The target is the GSKIP domain-containing protein from Pichia.

Target sequence: MSEVFCLKEYQFIVDNYTKLKYLEPLITKIELVKSDHSSSHLKVTWIEQVSERVFVDHEGWYVNPSEKYPTFEALAMKRSGGYHVKWGEALTERLNELDQLESD

Starting nanobody, numbered sequentially along the chain: QVQLQESGGGLVQPGGSLRLSCAASGSTFGIDVMGWYRQDPGKGRELVALILSSGMELYAGSVKGRFTISRDNAKNTVYLEMSSLKPEDTAVYYCNAVKFLGGGELDGFWGQGTQVTVSS

Co-folded model of the target and the binder:
Amino acid sequence: MSEVFCLKEYQFIVDNYTKLKYLEPLITKIELVKSDHSSSHLKVTWIEQVSERVFVDHEGWYVNPSEKYPTFEALAMKRSGGYHVKWGEALTERLNELDQLESD
Amino acid sequence: QVQLQESGGGLVQPGGSLRLSCAASGSTFGIDVMGWYRQDPGKGRELVALILSSGMELYAGSVKGRFTISRDNAKNTVYLEMSSLKPEDTAVYYCNAVKFLGGGELDGFWGQGTQVTVSS
């Protein structure tokens, strides 16, 4: 997977959790860390106030390269119990909002 | 366009069991989340359980340990196994499917609902 493709994947995730109101509460802080010398990554601070380096490659998303997940959400649910709980609530609120807008 | 057909609702005594089914048809490619919600009249829909395309499951606290969500990919069908049913589980249960569209947009699709009534 090319570095350009990985950077696009990282930026997409950063945009989701910094620009979308219903996702913002799920993660305390997320930023793209670009590196000229080593692999770029996401620096993710979970709501438990623990920070981790998060990577993507052709096999998936990981903190530990021996344990990769097919999506960022799957990784986040394993790494942060608070994310797991809040993710369902956030999706439910978004769906209820869309249902309200359609009924108006 | 995803069509969802629920079945399996009914009247059951407290402590009983039911199995809800939801068959998805139409444009089912790319469904990212399927799940079950329930609703009392005049209220918003309450999350019961979700299953993600990754296989991860998510339950409301009030049903954890009593309800199990599962998927049969060959049939495009999701199930909710409900056990140890209580009167407070009485509601219309709706199947939901979600496609994420990118840029934070999503499509949500709903079934027509199936009534579950738990009463002696």
């Amino acid at each position: 997977m090319s570095e350009v493709f990985c950077l696009k994947e990282y930026q997409f995730i950063v945009d989701n959790y910094t620009k979308l109101k219903y996702l913002e509460p799920l993660i305390t802080k997320i930023e793209l860390v670009k590196s000229d010398h080593s692999s770029s990554h996401l620096k993710v601070t979970w709501i438990e106030q623990v920070s981790e380096r998060v990577f993507v490659d052709h096999e998936g998303w990981y903190v530990n390269p021996s344990e990769k997940y097919p999506t960022f959400e799957a990784l986040a649910m394993k790494r942060s119990g608070g994310y797991h709980v809040k993710w369902g609530e956030a999706l439910t609120e978004r769906l209820n909002e869309l249902d309200q807008l359609e009924s108006d | 366009q995803v069509q969802l057909q629920e079945s399996g609702g009914g009247l059951v005594q407290p402590g009983g069991s039911l199995r809800l089914s939801c068959a998805a048809s139409g444009s089912t490619f790319g469904i990212d989340v399927m799940g079950w919600y329930r609703q009392d009249p005049g209220k918003g829909r309450e999350l019961v359980a979700l299953i993600l395309s990754s296989g991860m499951e998510l339950y409301a606290g009030s049903v954890k340990g009593r309800f199990t969500i599962s998927r049969d990919n060959a049939k495009n069908t999701v199930y909710l196994e409900m056990s140890s049913l209580k009167p407070e589980d009485t509601a219309v249960y709706y199947c939901n499917a979600v496609k994420f569209l990118g840029g934070g947009e999503l499509d949500g699709f709903w079934g027509q609902g199936t009534q579950v009534t738990v009463s002696s």

Every structure and outcome here was computed, and none rests on a binding measurement.

The first step combined L58Y in the binder's CDR2 with G104L in CDR3. L58 had rested against target H84 and G88, while G104's backbone hydrogen-bonded to target Y22. By the model, the variant was less likely to bind than the starting design, which remained the running best. It could not be placed reliably on the target, perhaps because either larger side chain crowded the interface.

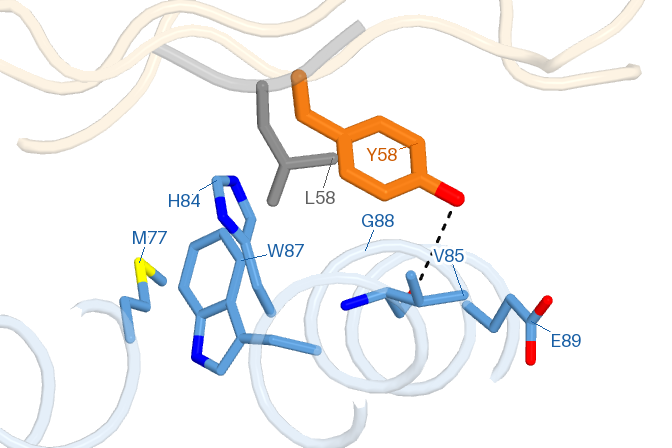
L58Y near target H84, W87 and G88, with the old side chain gray, the new one orange and target residues blue. Throughout, dashed lines are the polar contacts of just the one model drawn; the text counts only contacts that most of the models share.

Next came M56I in CDR2, where methionine lay against target A74 and M77, and G108A in CDR3, where glycine grazed target L95. The model judged this design more likely to bind, making it the running best. Both positions kept their partners. Binder F100 gained target L91, although binder V98 lost it, L50 loosened from target W87 and the Y22 bond disappeared. These contacts do not explain the gain, though both new residues may have reduced flexibility.

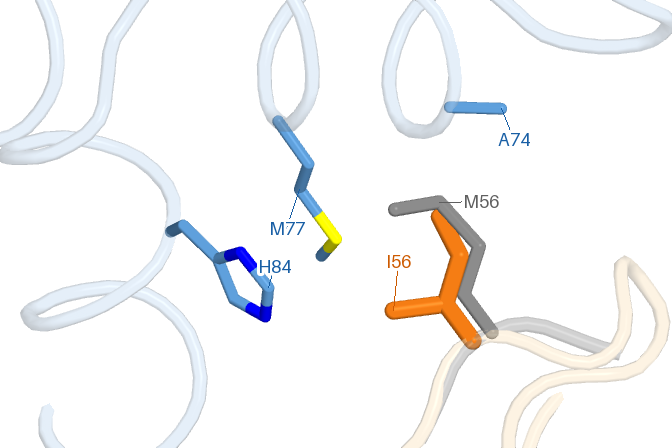
M56I beside target A74, M77 and H84.

E57L and L58T altered neighbors in CDR2: E57 had skimmed target H84, and L58 had leaned on H84 and W87. The predicted chance of binding was about the same, so neither edit was kept. T58 and the backbone of L57 both hydrogen-bonded to H84, possibly offsetting the lost leucine packing and binder V33's lost contact with target L91.

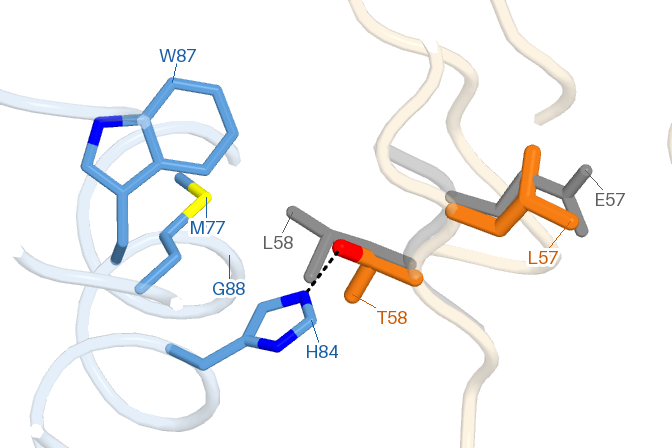
L58T and E57L with target H84, W87 and G88.

L52R and A108R introduced two arginines. In CDR2, L52 had sat against target M77 and W87, while A108 had only brushed target L95. Binding became far less likely in the model, which found no dependable arrangement, and both edits were dropped. A long, charged side chain probably suits neither hydrophobic setting.

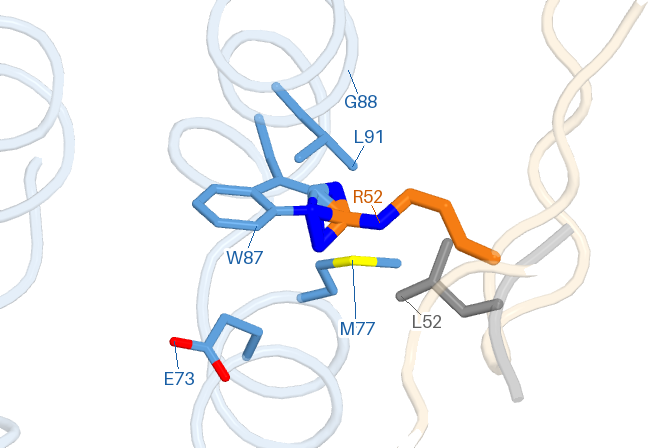
L52R among target E73, M77 and W87.

The following step paired L50A in CDR2 with F100I in CDR3. L50 had lightly touched target W87, G88 and L91, and F100 had pressed against W87 and L91. The pair was predicted to be much less likely to bind and was discarded. No trustworthy complex emerged; shrinking both residues may have left W87 poorly covered.

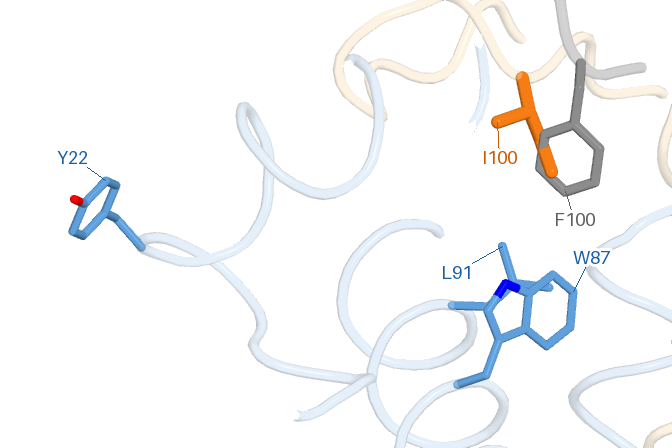
F100I near target Y22, W87 and L91.

I56P changed the residue lying on target A74 and M77, and G102R replaced a CDR3 glycine that grazed target F12. This design became the running best, being more likely to bind by the model. P56 held the same partners, and R102 made no lasting contact. Binder S54 now touched and hydrogen-bonded to target T71, and E57's backbone bonded to target H84. Proline restricts the backbone and may have settled CDR2, though its effect was not isolated.

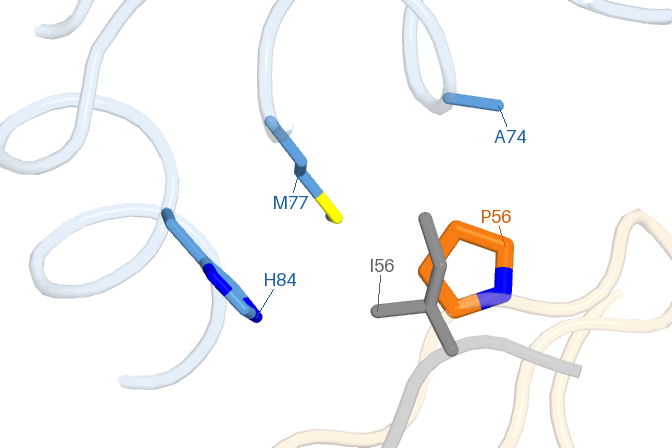
I56P beside target A74, M77 and H84.

Two CDR2 edits followed: L52V at the contact with target M77 and W87, and S54T at the hydrogen bond to target T71. The modelled likelihood of binding fell sharply, leaving the running best unchanged. V52 kept both partners, and T54 touched target P70 and T71 but lacked the bond. Binder L58 also lost target W87. Those losses apparently outweighed a restored bond to target Y22 and a salt bridge from binder E105 to target R94.

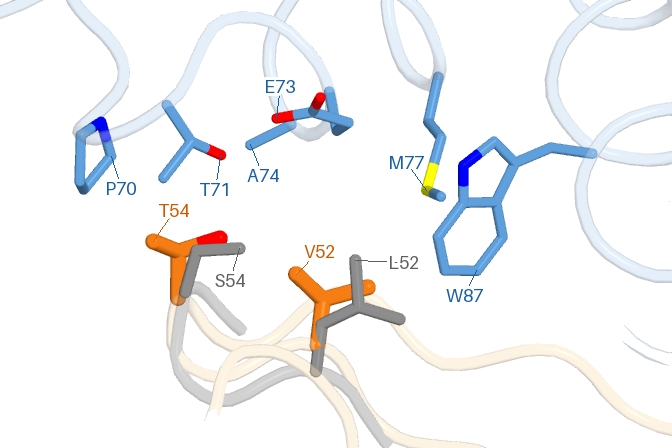
S54T and L52V with target P70, T71, M77 and W87.

L50H and F100Y changed two binder residues that both lay against target W87. The model rated the result less likely to bind, and it was set aside. Both still reached W87, and binder L58 gained target V85. However, binder Y37 and S54 lost their hydrogen bonds to target T92 and T71, and binder L47 left target G88. Added polarity around the tryptophan may have shifted the fit.

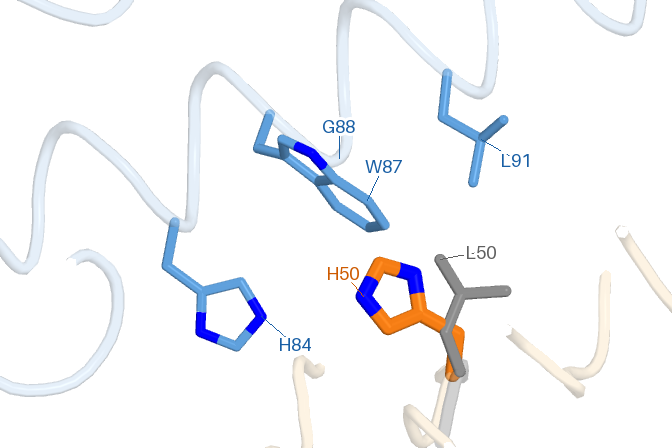
L50H among target H84, W87, G88 and L91.

V33L, in CDR1, was tried with A108R. The valine had skimmed target W87 and L91, and the alanine target L95. With binding predicted to be far less likely, neither was retained. The complex again could not be modelled with confidence. A108R was common to two such results, which made it a suspect without clearing V33L.

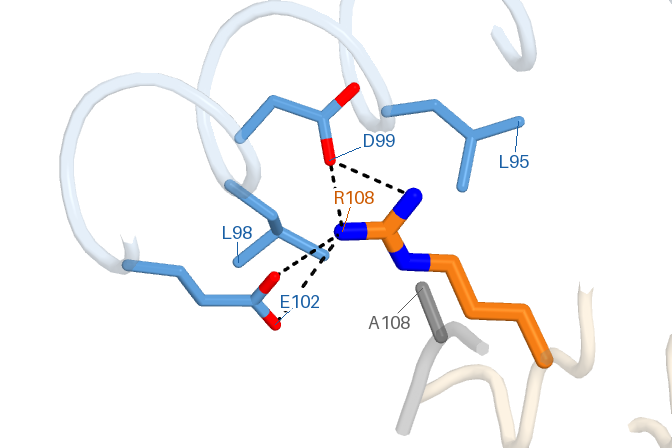
A108R near target L95, L98 and D99.

E57I and G103S came next. E57's backbone had bonded to target H84, and G103 in CDR3 had brushed target L20. By the model, binding was more likely, and this became the running best. I57 only grazed H84, while S103 lightly touched target N16 and L20. Binder L58 gained target M77, and G104 regained its bond to target Y22, so the benefit may have come indirectly through loop shape.

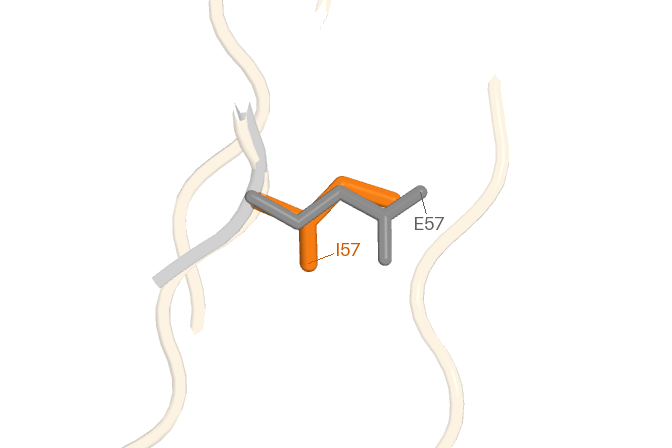
E57I, with no target residue close enough to be drawn.

G104A and A108L enlarged two CDR3 residues, the first bonded to target Y22 and the second just touching target L95. The variant was far less likely to bind in the prediction and was not kept. A104 met target L20 but lost the bond, L108 reached target L95 and L98, and binder L58 left target M77. Glycine may permit a backbone shape that alanine and leucine resist, or L108 may have been too bulky.

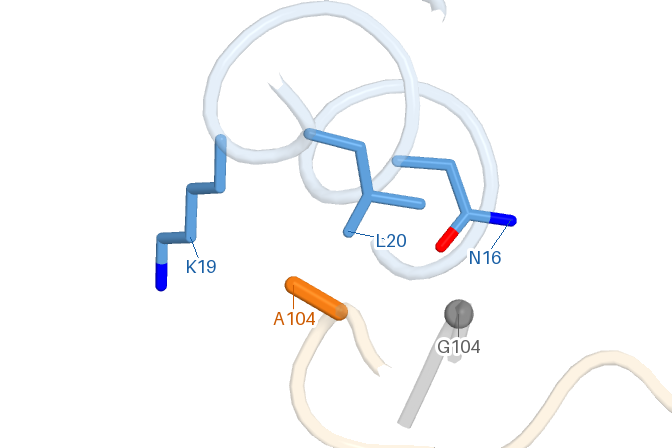
G104A near target N16, K19 and L20.

In CDR2, S54G removed the side chain at target T71, and P56L replaced the ring lying on target A74 and M77. The computed chance of binding dropped steeply, so the running best stood. G54 had no stable contact, while L56 kept proline's partners. Binder L106 gained target R94, but L58 lost target M77. Losing a hydrogen bond while loosening the loop probably hurt.

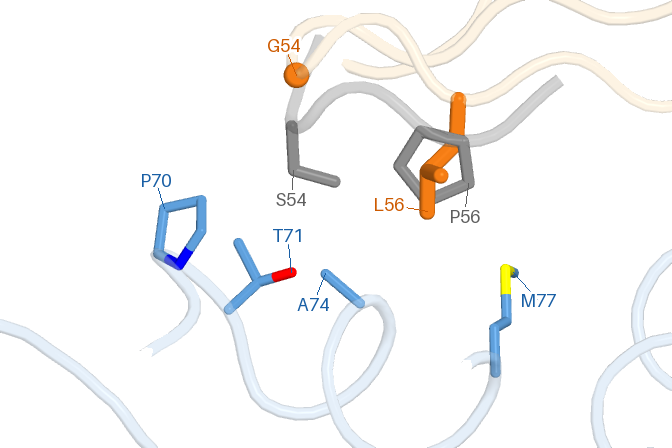
P56L and S54G with target P70, T71, A74 and M77.

L52M was combined with R102K, at residues that had rested on target W87 and grazed target F12, respectively. The model found this pair much less likely to bind, and it was dropped. M52 spread across target E73, M77 and W87, and K102 still grazed F12. Binder L47 and L58 lost target G88 and M77, suggesting that methionine's reach displaced other contacts.

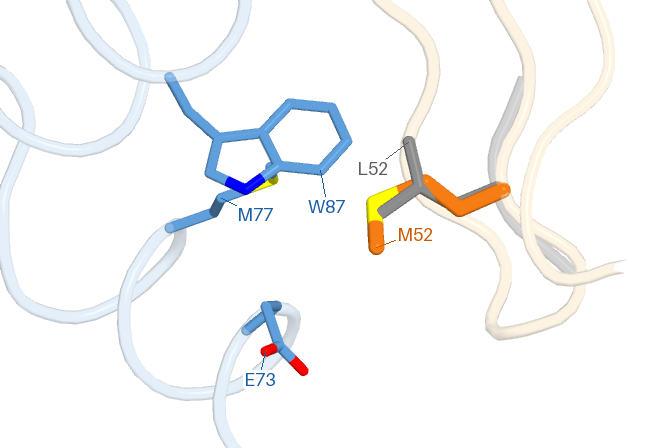
L52M beside target E73, M77 and W87.

Another step joined L52M, at the W87 contact, to L58M, where leucine had spanned target M77, H84 and W87. Predicted binding was less likely, and both leucines stayed. M52 added M77, while M58 exchanged it for target G88. Flexible methionines may have filled this patch less snugly.

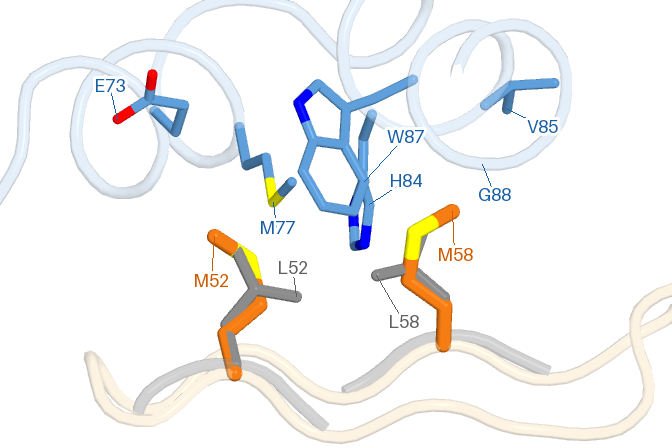
L58M and L52M with target M77, H84, W87 and G88.

L52M, again at target W87, was also paired with I57Y, where isoleucine had skimmed target H84. This variant was less likely to bind by the model and was not adopted. Y57's backbone bonded to H84, and M52 reached target E73, M77 and W87. In all three L52M variants, binder position 58 lost M77, hinting at competition for that surface.

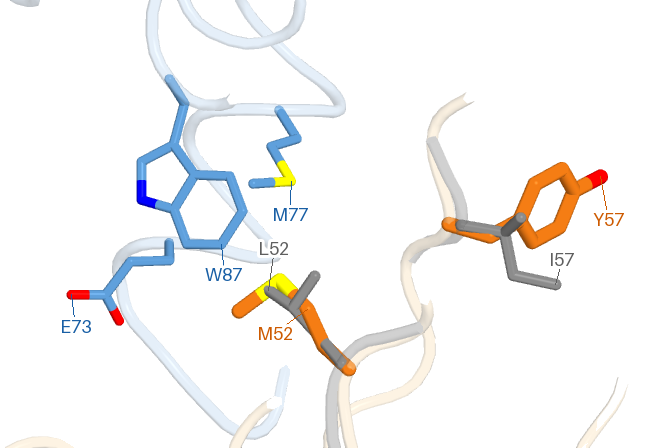
L52M and I57Y with target E73, M77 and W87.

R102E reversed the binder's charge near target F12, and A108L enlarged the residue brushing target L95. The model made binding far less likely, and the running best held. E102 still grazed F12, L108 lay against target L95 and L98, and binder L106 gained target L91 and R94. The added contacts do not explain the decline, although every leucine or arginine at 108 had accompanied a large drop.

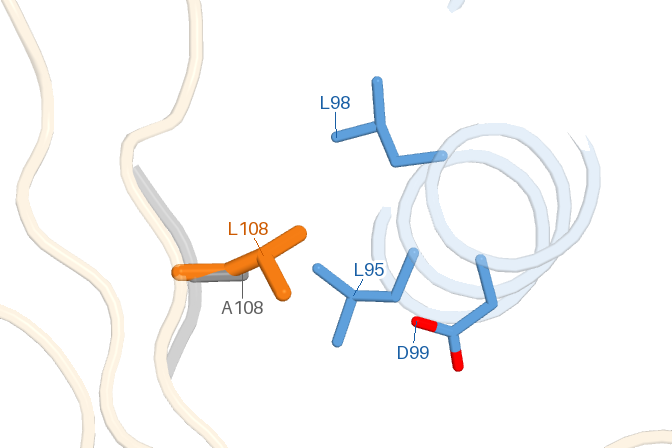
A108L near target L95, L98 and D99.

The overall best design carried M56P, E57I, G102R, G103S and G108A. It had a confidently modelled interface and was predicted to be far more likely to bind than the start.

Final sequence: QVQLQESGGGLVQPGGSLRLSCAASGSTFGIDVMGWYRQDPGKGRELVALILSSGPILYAGSVKGRFTISRDNAKNTVYLEMSSLKPEDTAVYYCNAVKFLRSGELDAFWGQGTQVTVSS

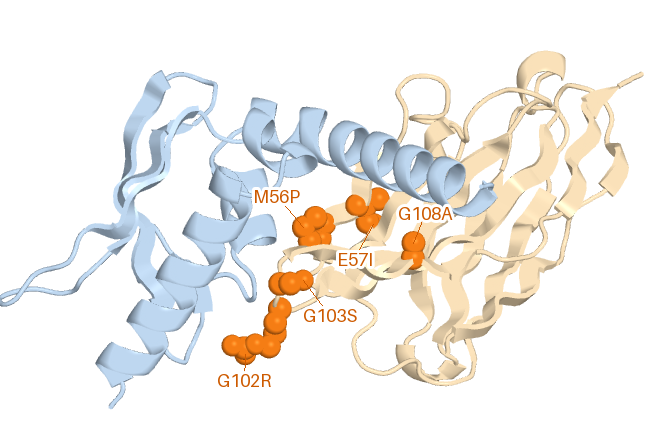
The final complex, with the target pale blue, the binder pale orange and side chains that differ from the start as orange spheres.

The predictions favor hydrophobic cover for target W87, supplied by binder L50, L52, L58 and F100, with L58 also reaching target M77 and H84. Binder Y37, V98 and W110 cover target L95, while L106 meets target L98 and L47 meets target G88. Polar anchors join binder Y37 to target T92, R45 to target N96 and D99, S54 to target T71, and G104's backbone to target Y22. Proline at binder position 56 suits target A74 and M77.

The predictions also favor keeping serine at 54, glycine at 104 and a small residue at 108. They argue against replacing L52 or adding polarity around W87, and extra contacts alone were no guide to improvement. Because edits always came in pairs, each single-position preference remains an inference.